Side-chain replacements in an antibody Fv against a Larsenimonas quinol monooxygenase

The starting design was an antibody Fv that sat with its CDR-H3 loop along a strand of the target, a quinol monooxygenase from Larsenimonas. All structures and binding changes described here were predicted by computation, and none was observed in an experiment.

Target sequence: MSITVIATIEAEEAHEKTVEKALRDVVSPSRDDAGCEMYVLSRDEDNSSLFVMLERWKDRSALKAHEQTPHYKTLMSTLKGKLVSVDIQVLDVLI

Starting design: VH: QVQLQESGPGLVKPSETLSLTCTVSGGSGSISRFNVGWIRQPPGKGLEWIGSIDRNGKTNYNPSLKSRVTISVDTSKNQFSLKMNSMTAADTAVYYCARIGRIYDLFNPGKESLFFLYWGQGTLVTVSS VL: QSALTQPPSVSGAPGQRVAISCTGSSALIGEDNPVHWYQQLPRTAPKLLIYGTDFRRSGVPDRFSGSQSGTSASLVITGLQPEDEADYFCQSYEESKKRHVFGTGTKVTVL

The predicted pose of the binder on its target:
Amino acid sequence: MSITVIATIEAEEAHEKTVEKALRDVVSPSRDDAGCEMYVLSRDEDNSSLFVMLERWKDRSALKAHEQTPHYKTLMSTLKGKLVSVDIQVLDVLI
Amino acid sequence: QVQLQESGPGLVKPSETLSLTCTVSGGSGSISRFNVGWIRQPPGKGLEWIGSIDRNGKTNYNPSLKSRVTISVDTSKNQFSLKMNSMTAADTAVYYCARIGRIYDLFNPGKESLFFLYWGQGTLVTVSS
Amino acid sequence: QSALTQPPSVSGAPGQRVAISCTGSSALIGEDNPVHWYQQLPRTAPKLLIYGTDFRRSGVPDRFSGSQSGTSASLVITGLQPEDEADYFCQSYEESKKRHVFGTGTKVTVL
């Protein structure tokens, strides 16, 4: 069953640019991961430190494999200690 | 800069209901995107968590207060509300709202921690006849 | 029980090191339960200093640091300054019960 992931990520003010760069850099390799159907980075129009990654995956196995990739692990390492909030929703696609 | 501001009566009579609002401003976008907690501090004493509400409207309350507390959100006004019934002198405190921040371990999704990222300035509520 | 215990007070002269302990059960402090720290200056709201055990908020001087081992966490202030005189609280989040627990608080006095 296809899934949607909504990752809402708020950076520490001092790290806003570093966080944005890391998030931008992960998009292209993530789109090449097996089972990736969508991977789109957005920023809140009022809060420049607030980012949303909107993803779609073929199934949960594909998402789990993505989380094991070098580019995902590099993202996590770079973001460590630079975020004030992370919220992740994993949703079943109904239509 | 995110700003939170508590408002409501500074004086409440015993047995009455306290009603406070927390207004969020300062470029945070829609209030429906983040979580808010309510904390109180009796004069000269420590901090006590009252309860919290997430962006889906789900509430969690301190078990010692749960029977008397209701927290709600009005997204059209960017406001969170706290209602506390049956006030007594022991409820005299400074009341704070705070935006909740979250860290979590994606390899262990049940391992998250929440903290109070931005605080309002607080409002003193005195319960006196 | 479900409490985070801190010493009621600690003191030091300017330039010295002080440490504030925060102890609790394994349900409150552990590898998966990081501790967060707040500073409350007189007549002001608390302010987040350190979250996730050791992540310093923007604008917090590097003389503030946090650590955690076993069921104990510590906030350390080196190079103590007169403006550090405040109340300090630890806090954790007990995920299994969806609740926040604050420490008993520590008054730091600069001599």
């Amino acid at each position: 069953m296809s899934i949607t992931v909504i990752a809402t990520i708020e950076a520490e003010e001092a790290h806003e640019k570093t966080v944005e760069k890391a998030l931008r850099d992960v998009v292209s390799p993530s789109r090449d991961d097996a089972g990736c159907e969508m991977y789109v980075l957005s920023r809140d129009e009022d809060n420049s430190s607030l980012f949303v990654m909107l993803e779609r995956w073929k199934d949960r196995s594909a998402l789990k494999a993505h989380e094991q990739t070098p580019h995902y692990k590099t993202l996590m390492s770079t973001l460590k200690g630079k975020l004030v909030s992370v919220d992740i929703q994993v949703l079943d696609v109904l239509i | 800069q995110v700003q939170l501001q508590e408002s409501g009566p500074g004086l409440v009579k015993p047995s009455e209901t306290l009603s406070l609002t927390c207004t969020v401003s300062g470029g945070s976008g829609s209030i429906s995107r983040f979580n808010v907690g309510w904390i109180r501090q009796p004069p000269g004493k420590g901090l006590e968590w009252i309860g919290s509400i997430d962006r889906n409207g789900k509430t969690n309350y301190n078990p010692s207060l749960k029977s008397r507390v209701t927290i709600s959100v009005d997204t059209s006004k960017n406001q969170f509300s706290l209602k506390m019934n049956s006030m007594t002198a022991a409820d005299t405190a400074v009341y704070y709202c705070a935006r909740i921040g979250r860290i979590y371990d994606l390899f262990n999704p049940g391992k998250e921690s929440l903290f109070f990222l931005y605080w309002g300035q607080g409002t003193l509520v005195t319960v006196s006849s | 029980q479900s409490a985070l215990t801190q010493p009621p007070s600690v003191s030091g002269a300017p330039g010295q090191r002080v440490a504030i302990s925060c102890t609790g059960s394994s349900a409150l402090i552990g590898e998966d339960n990081p501790v967060h720290w707040y500073q409350q200056l007189p007549r002001t709201a608390p302010k987040l200093l350190i979250y996730g055990t050791d992540f310093r908020r923007s604008g917090v001087p590097d003389r503030f640091s946090g650590s955690q081992s076993g069921t104990s966490a510590s906030l350390v202030i080196t190079g103590l300054q007169p403006e550090d005189e405040a109340d300090y609280f630890c806090q954790s989040y007990e995920e299994s019960k969806k609740r926040h627990v604050f420490g008993t608080g520590t008054k730091v006095t600069v001599l």

H: and L: mark the binder's heavy and light chains, and unprefixed residues belong to the target. Numbering is sequential along each chain.

H:Arg102 paired its backbone with Val84 and Val86, and both it and H:Arg55 formed salt bridges with Asp87. Other salt bridges joined H:Arg33 to Asp44, H:Arg99 to Glu10, and L:Arg57 to Glu12. H:Phe115 and H:Leu117 covered Val84, while H:Leu106 lay against the helical residues Tyr72 and Met76.

Step 1. With H:Phe34Tyr and H:Tyr104Ser in place, predicted binding rose sharply. In CDR-H1, the phenylalanine had lacked a stable contact, whereas tyrosine, with its added hydroxyl, hydrogen-bonded to Asn47 and rested on Leu50. In CDR-H3, serine gave up the old ring's packing against Val86 and Ile88 and only grazed Val86. H:Arg33 also gained a salt bridge to Asp46, and H:Phe107 reached Met76. Neither replacement could be credited alone, and both were carried forward in the best design so far.

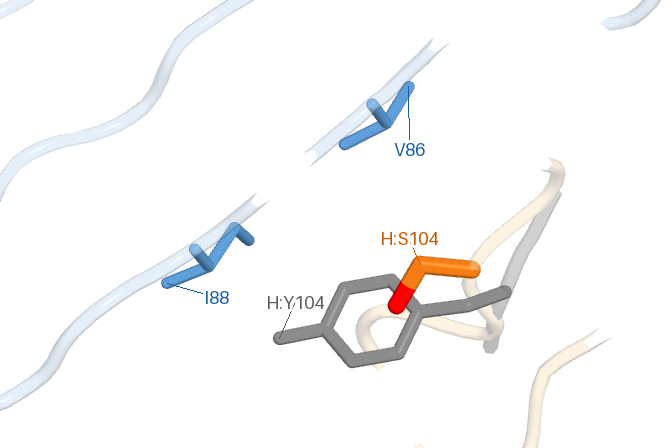
H:Tyr104Ser beside Val86 and Ile88, with the old side chain gray, the new one orange and target residues blue. In every panel, a dashed line is a polar contact in that particular model; a bond that most other predictions lack is treated as absent in the text.

Step 2. The predicted affinity of the H:Tyr34Arg and H:Arg99Tyr variant decreased greatly. No reliable pose emerged, so its contacts were unknown. Removing both the tyrosine at Asn47 and Leu50 and the positive charge opposite Glu10 was a plausible cause.

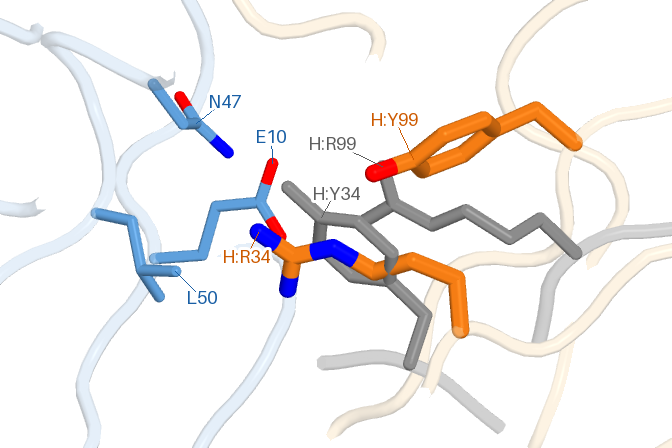
H:Tyr34Arg and H:Arg99Tyr with Glu10, Asn47 and Leu50.

Step 3. Modeling suggested that H:Gly101Asn with H:Phe107Trp loosened binding greatly versus the best design so far. The glycine had skimmed Val84 and Ser85, and the phenylalanine had leaned on Met76. Both replacements added bulk to CDR-H3, but without a dependable pose, crowding remained a guess.

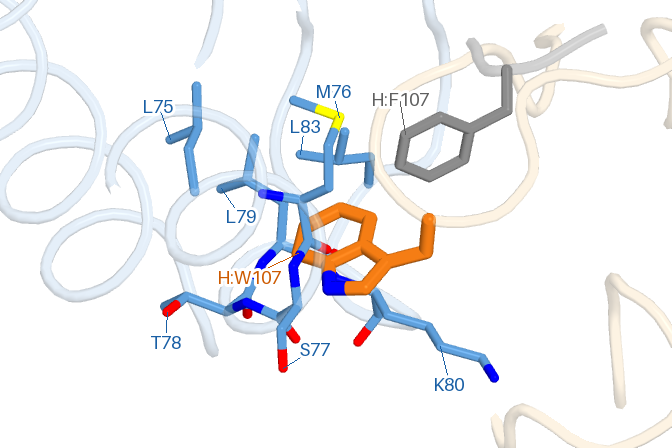
H:Phe107Trp laid onto the earlier design's pose, near target residues including Met76, Leu79, Lys80 and Leu83.

Step 4. With H:Leu106Glu and L:Phe55Asn, the binder was predicted to roughly match the best design so far. Leucine's packing against Met76 and Ile88 gave way to glancing contacts from glutamate. In CDR-L2, the ring had covered Lys80 and Gly81, while asparagine only brushed Gly81. The contacts did not explain why these losses cost so little, and the pair was not kept.

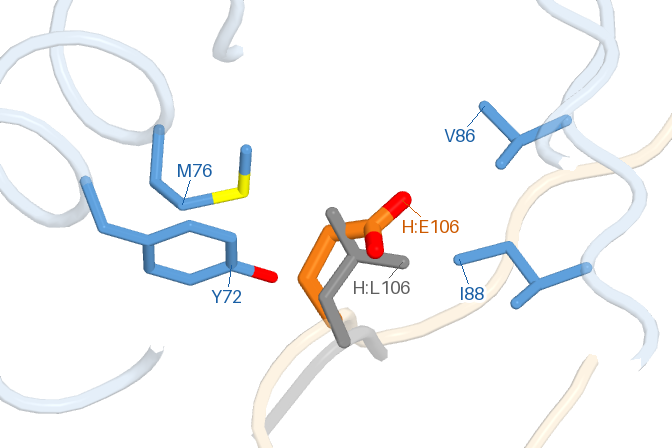
H:Leu106Glu with Tyr72, Met76, Val86 and Ile88.

Step 5. H:Arg55Ser weakened predicted binding. This CDR-H2 arginine had lain against Thr8 and Asp87, hydrogen-bonding to the first and forming a salt bridge with the second. Serine made no lasting contact, and L:Ser58 also lost its packing against Glu12. The position apparently needed reach and positive charge.

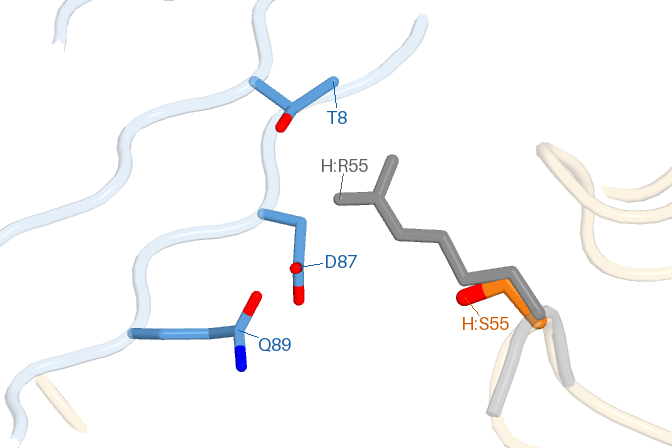
H:Arg55Ser with Thr8, Asp87 and Gln89.

Step 6. Calculations indicated that H:Tyr34Arg with H:Arg99Gln strongly disfavored complex formation. The variant could not be placed with confidence. Glutamine, being neutral, could not reproduce the salt bridge to Glu10, but the tyrosine serving Asn47 and Leu50 was gone too, so the blame could not be divided.

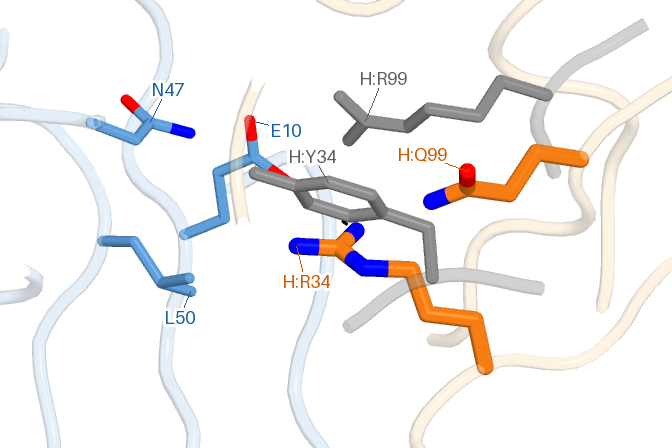
H:Tyr34Arg and H:Arg99Gln with Glu10, Asn47 and Leu50.

Step 7. With H:Gly101Tyr and L:Tyr51Leu in place, computed binding fell steeply. The framework tyrosine had hydrogen-bonded to the Leu83 backbone and nestled against Leu83 and Val84. Leucine had no hydroxyl for that bond, and a ring replacing the glycine might have crowded the same strand. There was no trustworthy pose to confirm either idea.

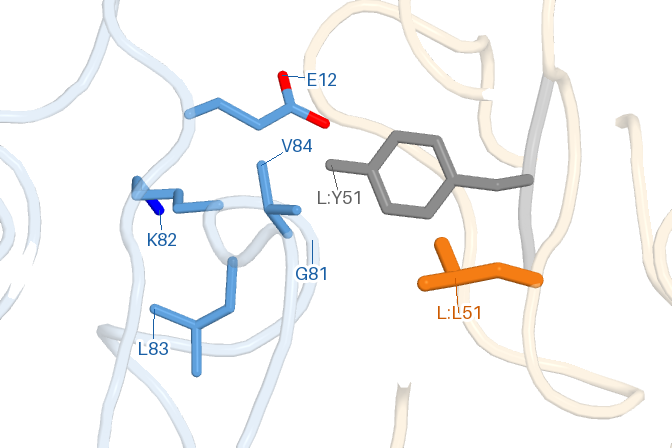
L:Tyr51Leu with Glu12 and the stretch from Gly81 to Val84.

Step 8. The H:Tyr34Ala variant's predicted affinity decreased greatly, and its pose became uncertain. Alanine could supply neither the hydrogen bond to Asn47 nor a broad face for Leu50. As a lone replacement, it showed that the modeled complex depended heavily on this tyrosine, whose loss might have been enough to account for steps 2 and 6.

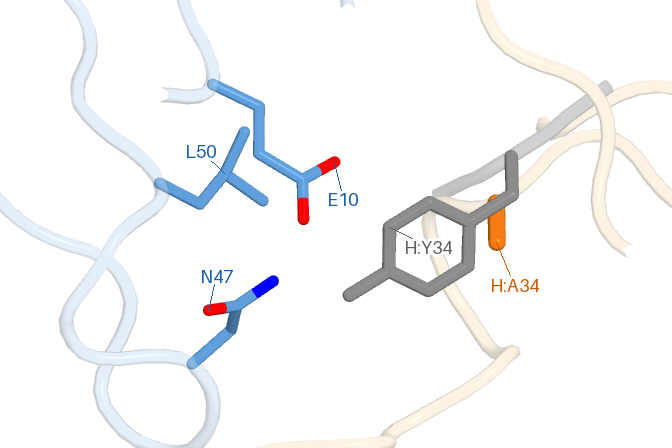
H:Tyr34Ala with Glu10, Asn47 and Leu50.

Step 9. The modeled complex suggested that H:Gly29Glu loosened binding. The CDR-H1 glycine had lightly touched Asp46, whereas glutamate brought a negative charge close to Glu10. H:Arg33 lost its Asp46 salt bridge and Asp44 packing, and H:Tyr34 lost its bond to Asn47. Repulsion from this acidic surface probably unsettled the loop.

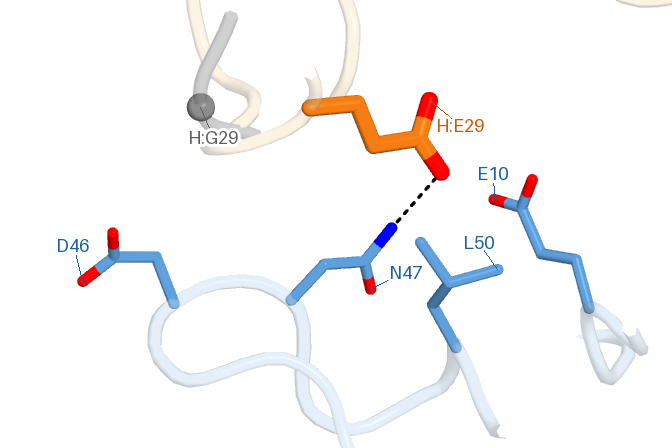
H:Gly29Glu with Glu10, Asp46, Asn47 and Leu50.

Step 10. With H:Gly29His and H:Arg99Tyr, the binder was predicted to fall far short of the best design so far. No convincing pose was found. Histidine added bulk where glycine had approached Asp46, and tyrosine removed the charge paired with Glu10. Either could have been responsible.

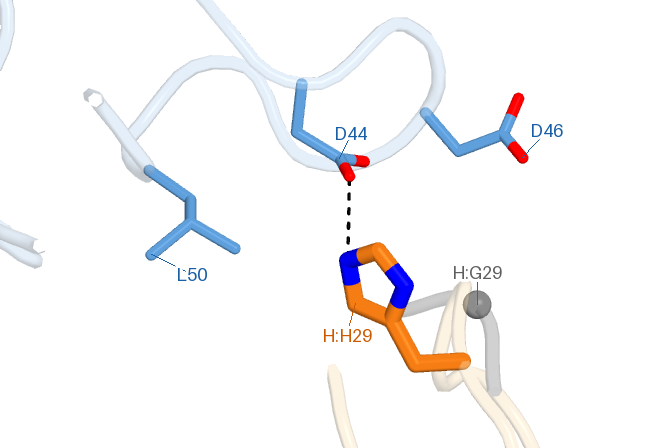
H:Gly29His with Asp44, Asp46 and Leu50.

Step 11. H:Tyr34Arg with H:Arg102Lys greatly weakened predicted binding. Lysine preserved the backbone pairing with Val84 and Val86 and the salt bridge to Asp87. The new H:Arg34, however, lost the Asn47 bond and scarcely reached Leu50. H:Arg33 lost both its salt bridges, although H:Ser28 picked up Asn47. The damage seemed to lie mainly in CDR-H1.

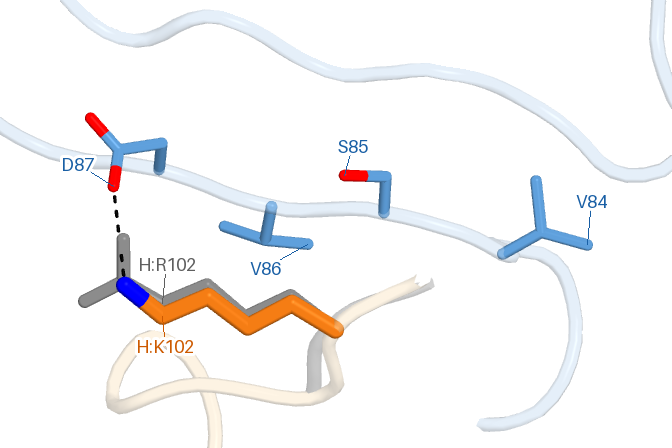
H:Arg102Lys with the strand from Val84 to Asp87.

Step 12. Calculations indicated that H:Arg55Lys with H:Gly101Ser strongly disfavored the complex. Lysine held the Asp87 salt bridge but let go of Thr8, while serine touched Val84 and Ser85 as lightly as glycine had. In CDR-H1, the Asp44 packing, Asp46 salt bridge and Asn47 hydrogen bond disappeared. The local contacts did not reveal which replacement caused those losses.

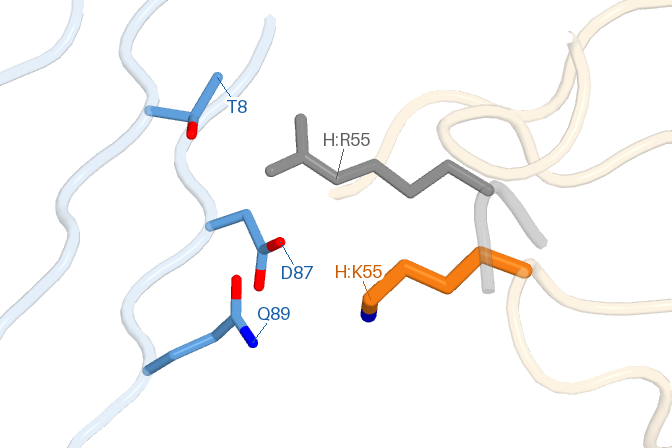
H:Arg55Lys with Thr8, Asp87 and Gln89.

Step 13. With H:Arg55Pro and H:Leu117Gly in place, predicted binding dropped sharply, leaving no well-defined pose. Proline removed a partner of Thr8 and Asp87, and glycine removed hydrophobic cover from Val84. Both might also have altered their loops, since proline restricts a backbone and glycine frees it.

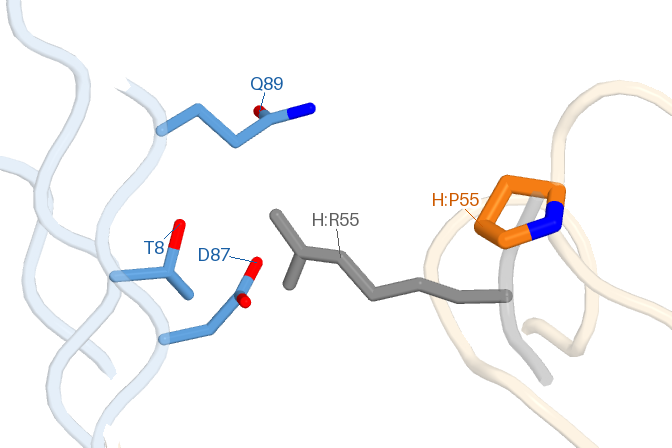
H:Arg55Pro with Thr8, Asp87 and Gln89.

Step 14. The H:Arg33Lys variant's computed affinity increased. Lysine retained the salt bridges to Asp44 and Asp46 and the packing against Asp44, while shedding arginine's contact with Leu50. Its compact charged tip may have suited this acidic loop better, though no new contact accounted for the gain. This became the best design so far.

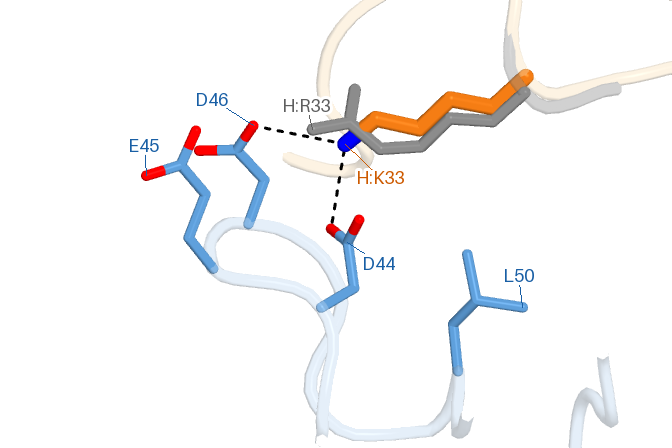
H:Arg33Lys with Asp44, Glu45, Asp46 and Leu50.

Step 15. The modeled complex suggested that H:Arg55Tyr with H:Leu117Val loosened binding greatly. Tyrosine found nothing to replace the Asp87 salt bridge, and the shorter valine hardly reached Val84. The binder shifted, bringing H:Glu112 near the like-charged Asp87 and breaking the CDR-H1 links to Asp46 and Asn47. New contacts from H:Ser104 to Val86 and H:Tyr118 to Val84 evidently did not compensate.

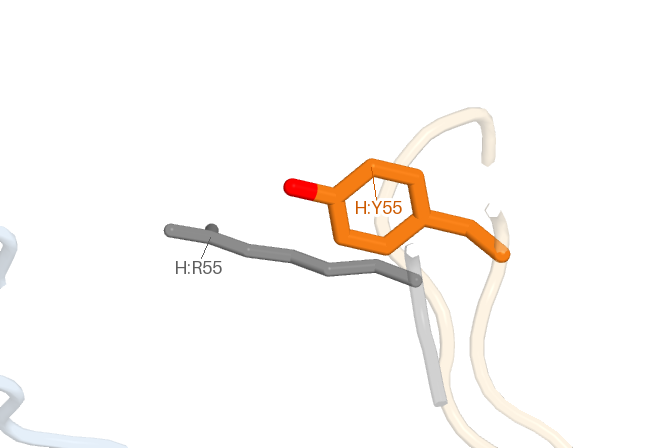
H:Arg55Tyr with the old binder laid onto the new pose and no target residue close enough to draw.

Step 16. With H:Ile103Leu and H:Leu106Phe, the binder was predicted to outperform the best design so far. H:Phe106 kept leucine's contacts with Met76 and Ile88 and added Leu83 and Val86, spanning the hydrophobic surface between helix and strand. H:Leu103 just brushed Leu83, where isoleucine had made no consistent contact. The larger ring was the likelier contributor, but it was not tested alone. Both replacements were carried forward.

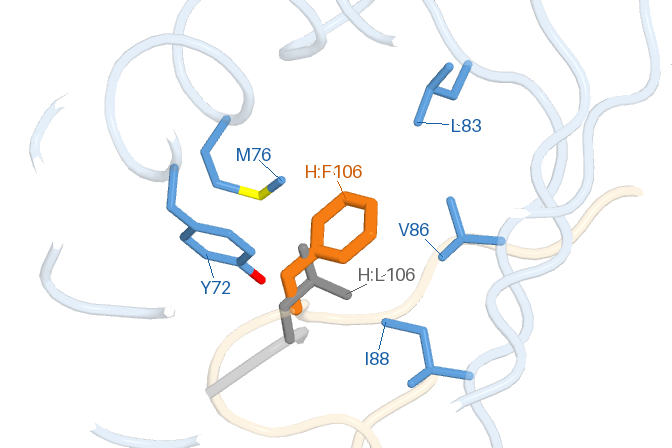
H:Leu106Phe with Tyr72, Met76, Leu83, Val86 and Ile88.

Step 17. H:Arg55Lys with H:Arg102Lys had essentially no effect on predicted binding and was not kept. Both lysines formed salt bridges with Asp87, and the strand pairing survived, although an additional hydrogen bond from H:Arg102 to the Val86 backbone was lost. This tolerance cast suspicion on H:Gly101Ser in step 12, albeit in a different background.

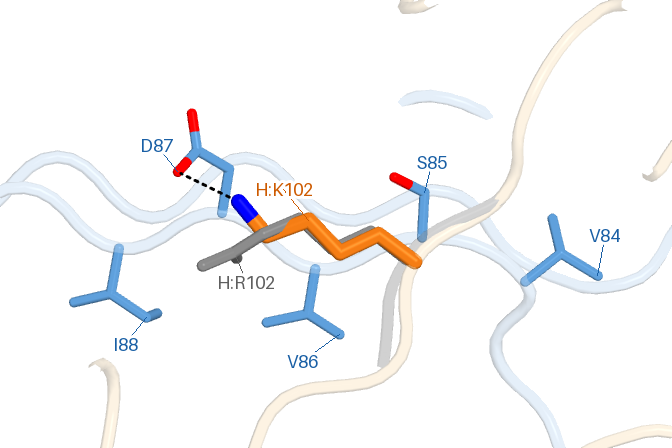
H:Arg102Lys with the strand from Val84 to Ile88.

Step 18. Calculations indicated that H:Arg102Lys alone was about neutral toward complex formation, and it was not adopted. The backbone pairing and Asp87 salt bridge again persisted without the extra Val86 bond, while H:Arg55 regained Thr8. Either basic side chain seemed adequate here.

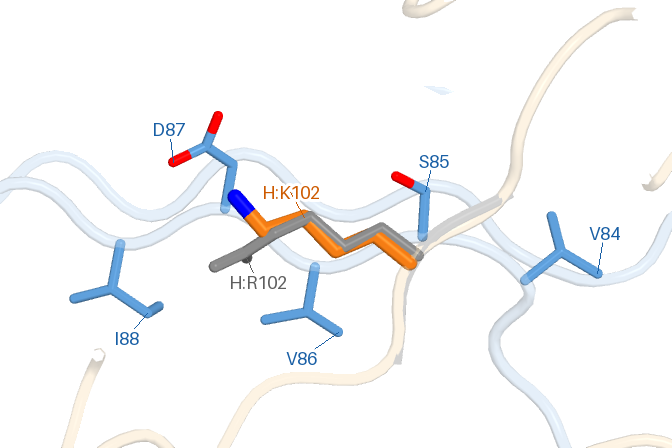
H:Arg102Lys beside Val84, Ser85, Val86, Asp87 and Ile88.

The best design overall came from step 16 and carried H:Arg33Lys, H:Phe34Tyr, H:Ile103Leu, H:Tyr104Ser and H:Leu106Phe. It was predicted to bind far better than the start, with a confidently modeled interface.

Final design: VH: QVQLQESGPGLVKPSETLSLTCTVSGGSGSISKYNVGWIRQPPGKGLEWIGSIDRNGKTNYNPSLKSRVTISVDTSKNQFSLKMNSMTAADTAVYYCARIGRLSDFFNPGKESLFFLYWGQGTLVTVSS VL: QSALTQPPSVSGAPGQRVAISCTGSSALIGEDNPVHWYQQLPRTAPKLLIYGTDFRRSGVPDRFSGSQSGTSASLVITGLQPEDEADYFCQSYEESKKRHVFGTGTKVTVL

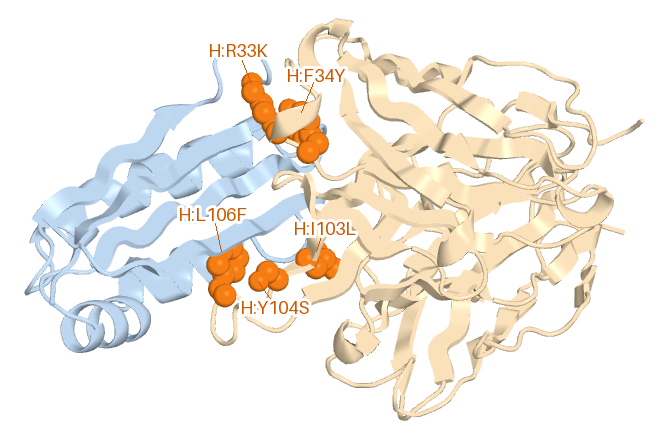
The whole final complex, with the target pale blue, the binder pale orange and side chains that differ from the start as orange spheres.

The predictions favored positive charges facing the target's acids: lysine at H:33 for Asp44 and Asp46, and arginine or lysine at H:55 and H:102 for Asp87. H:Arg99 served Glu10, though it was only replaced alongside other changes, and L:Arg57 and L:Ser58 held Glu12 without being tested. Tyrosine at H:34, meeting Asn47 and Leu50, had the strongest support from a single replacement.

Along the target strand, the favored arrangement combined backbone pairing at H:102 with cover for Val84 from H:Phe115, H:Leu117 and L:Tyr51. Serine at H:104, leucine at H:103 and phenylalanine at H:106 all arrived in favorable pairs. The predictions argued against losing H:Tyr34, removing the charge at H:55 or placing an acid at H:29. Less certainly, because the evidence came from paired replacements, they also disfavored enlarging H:Gly101 or shrinking H:Leu117.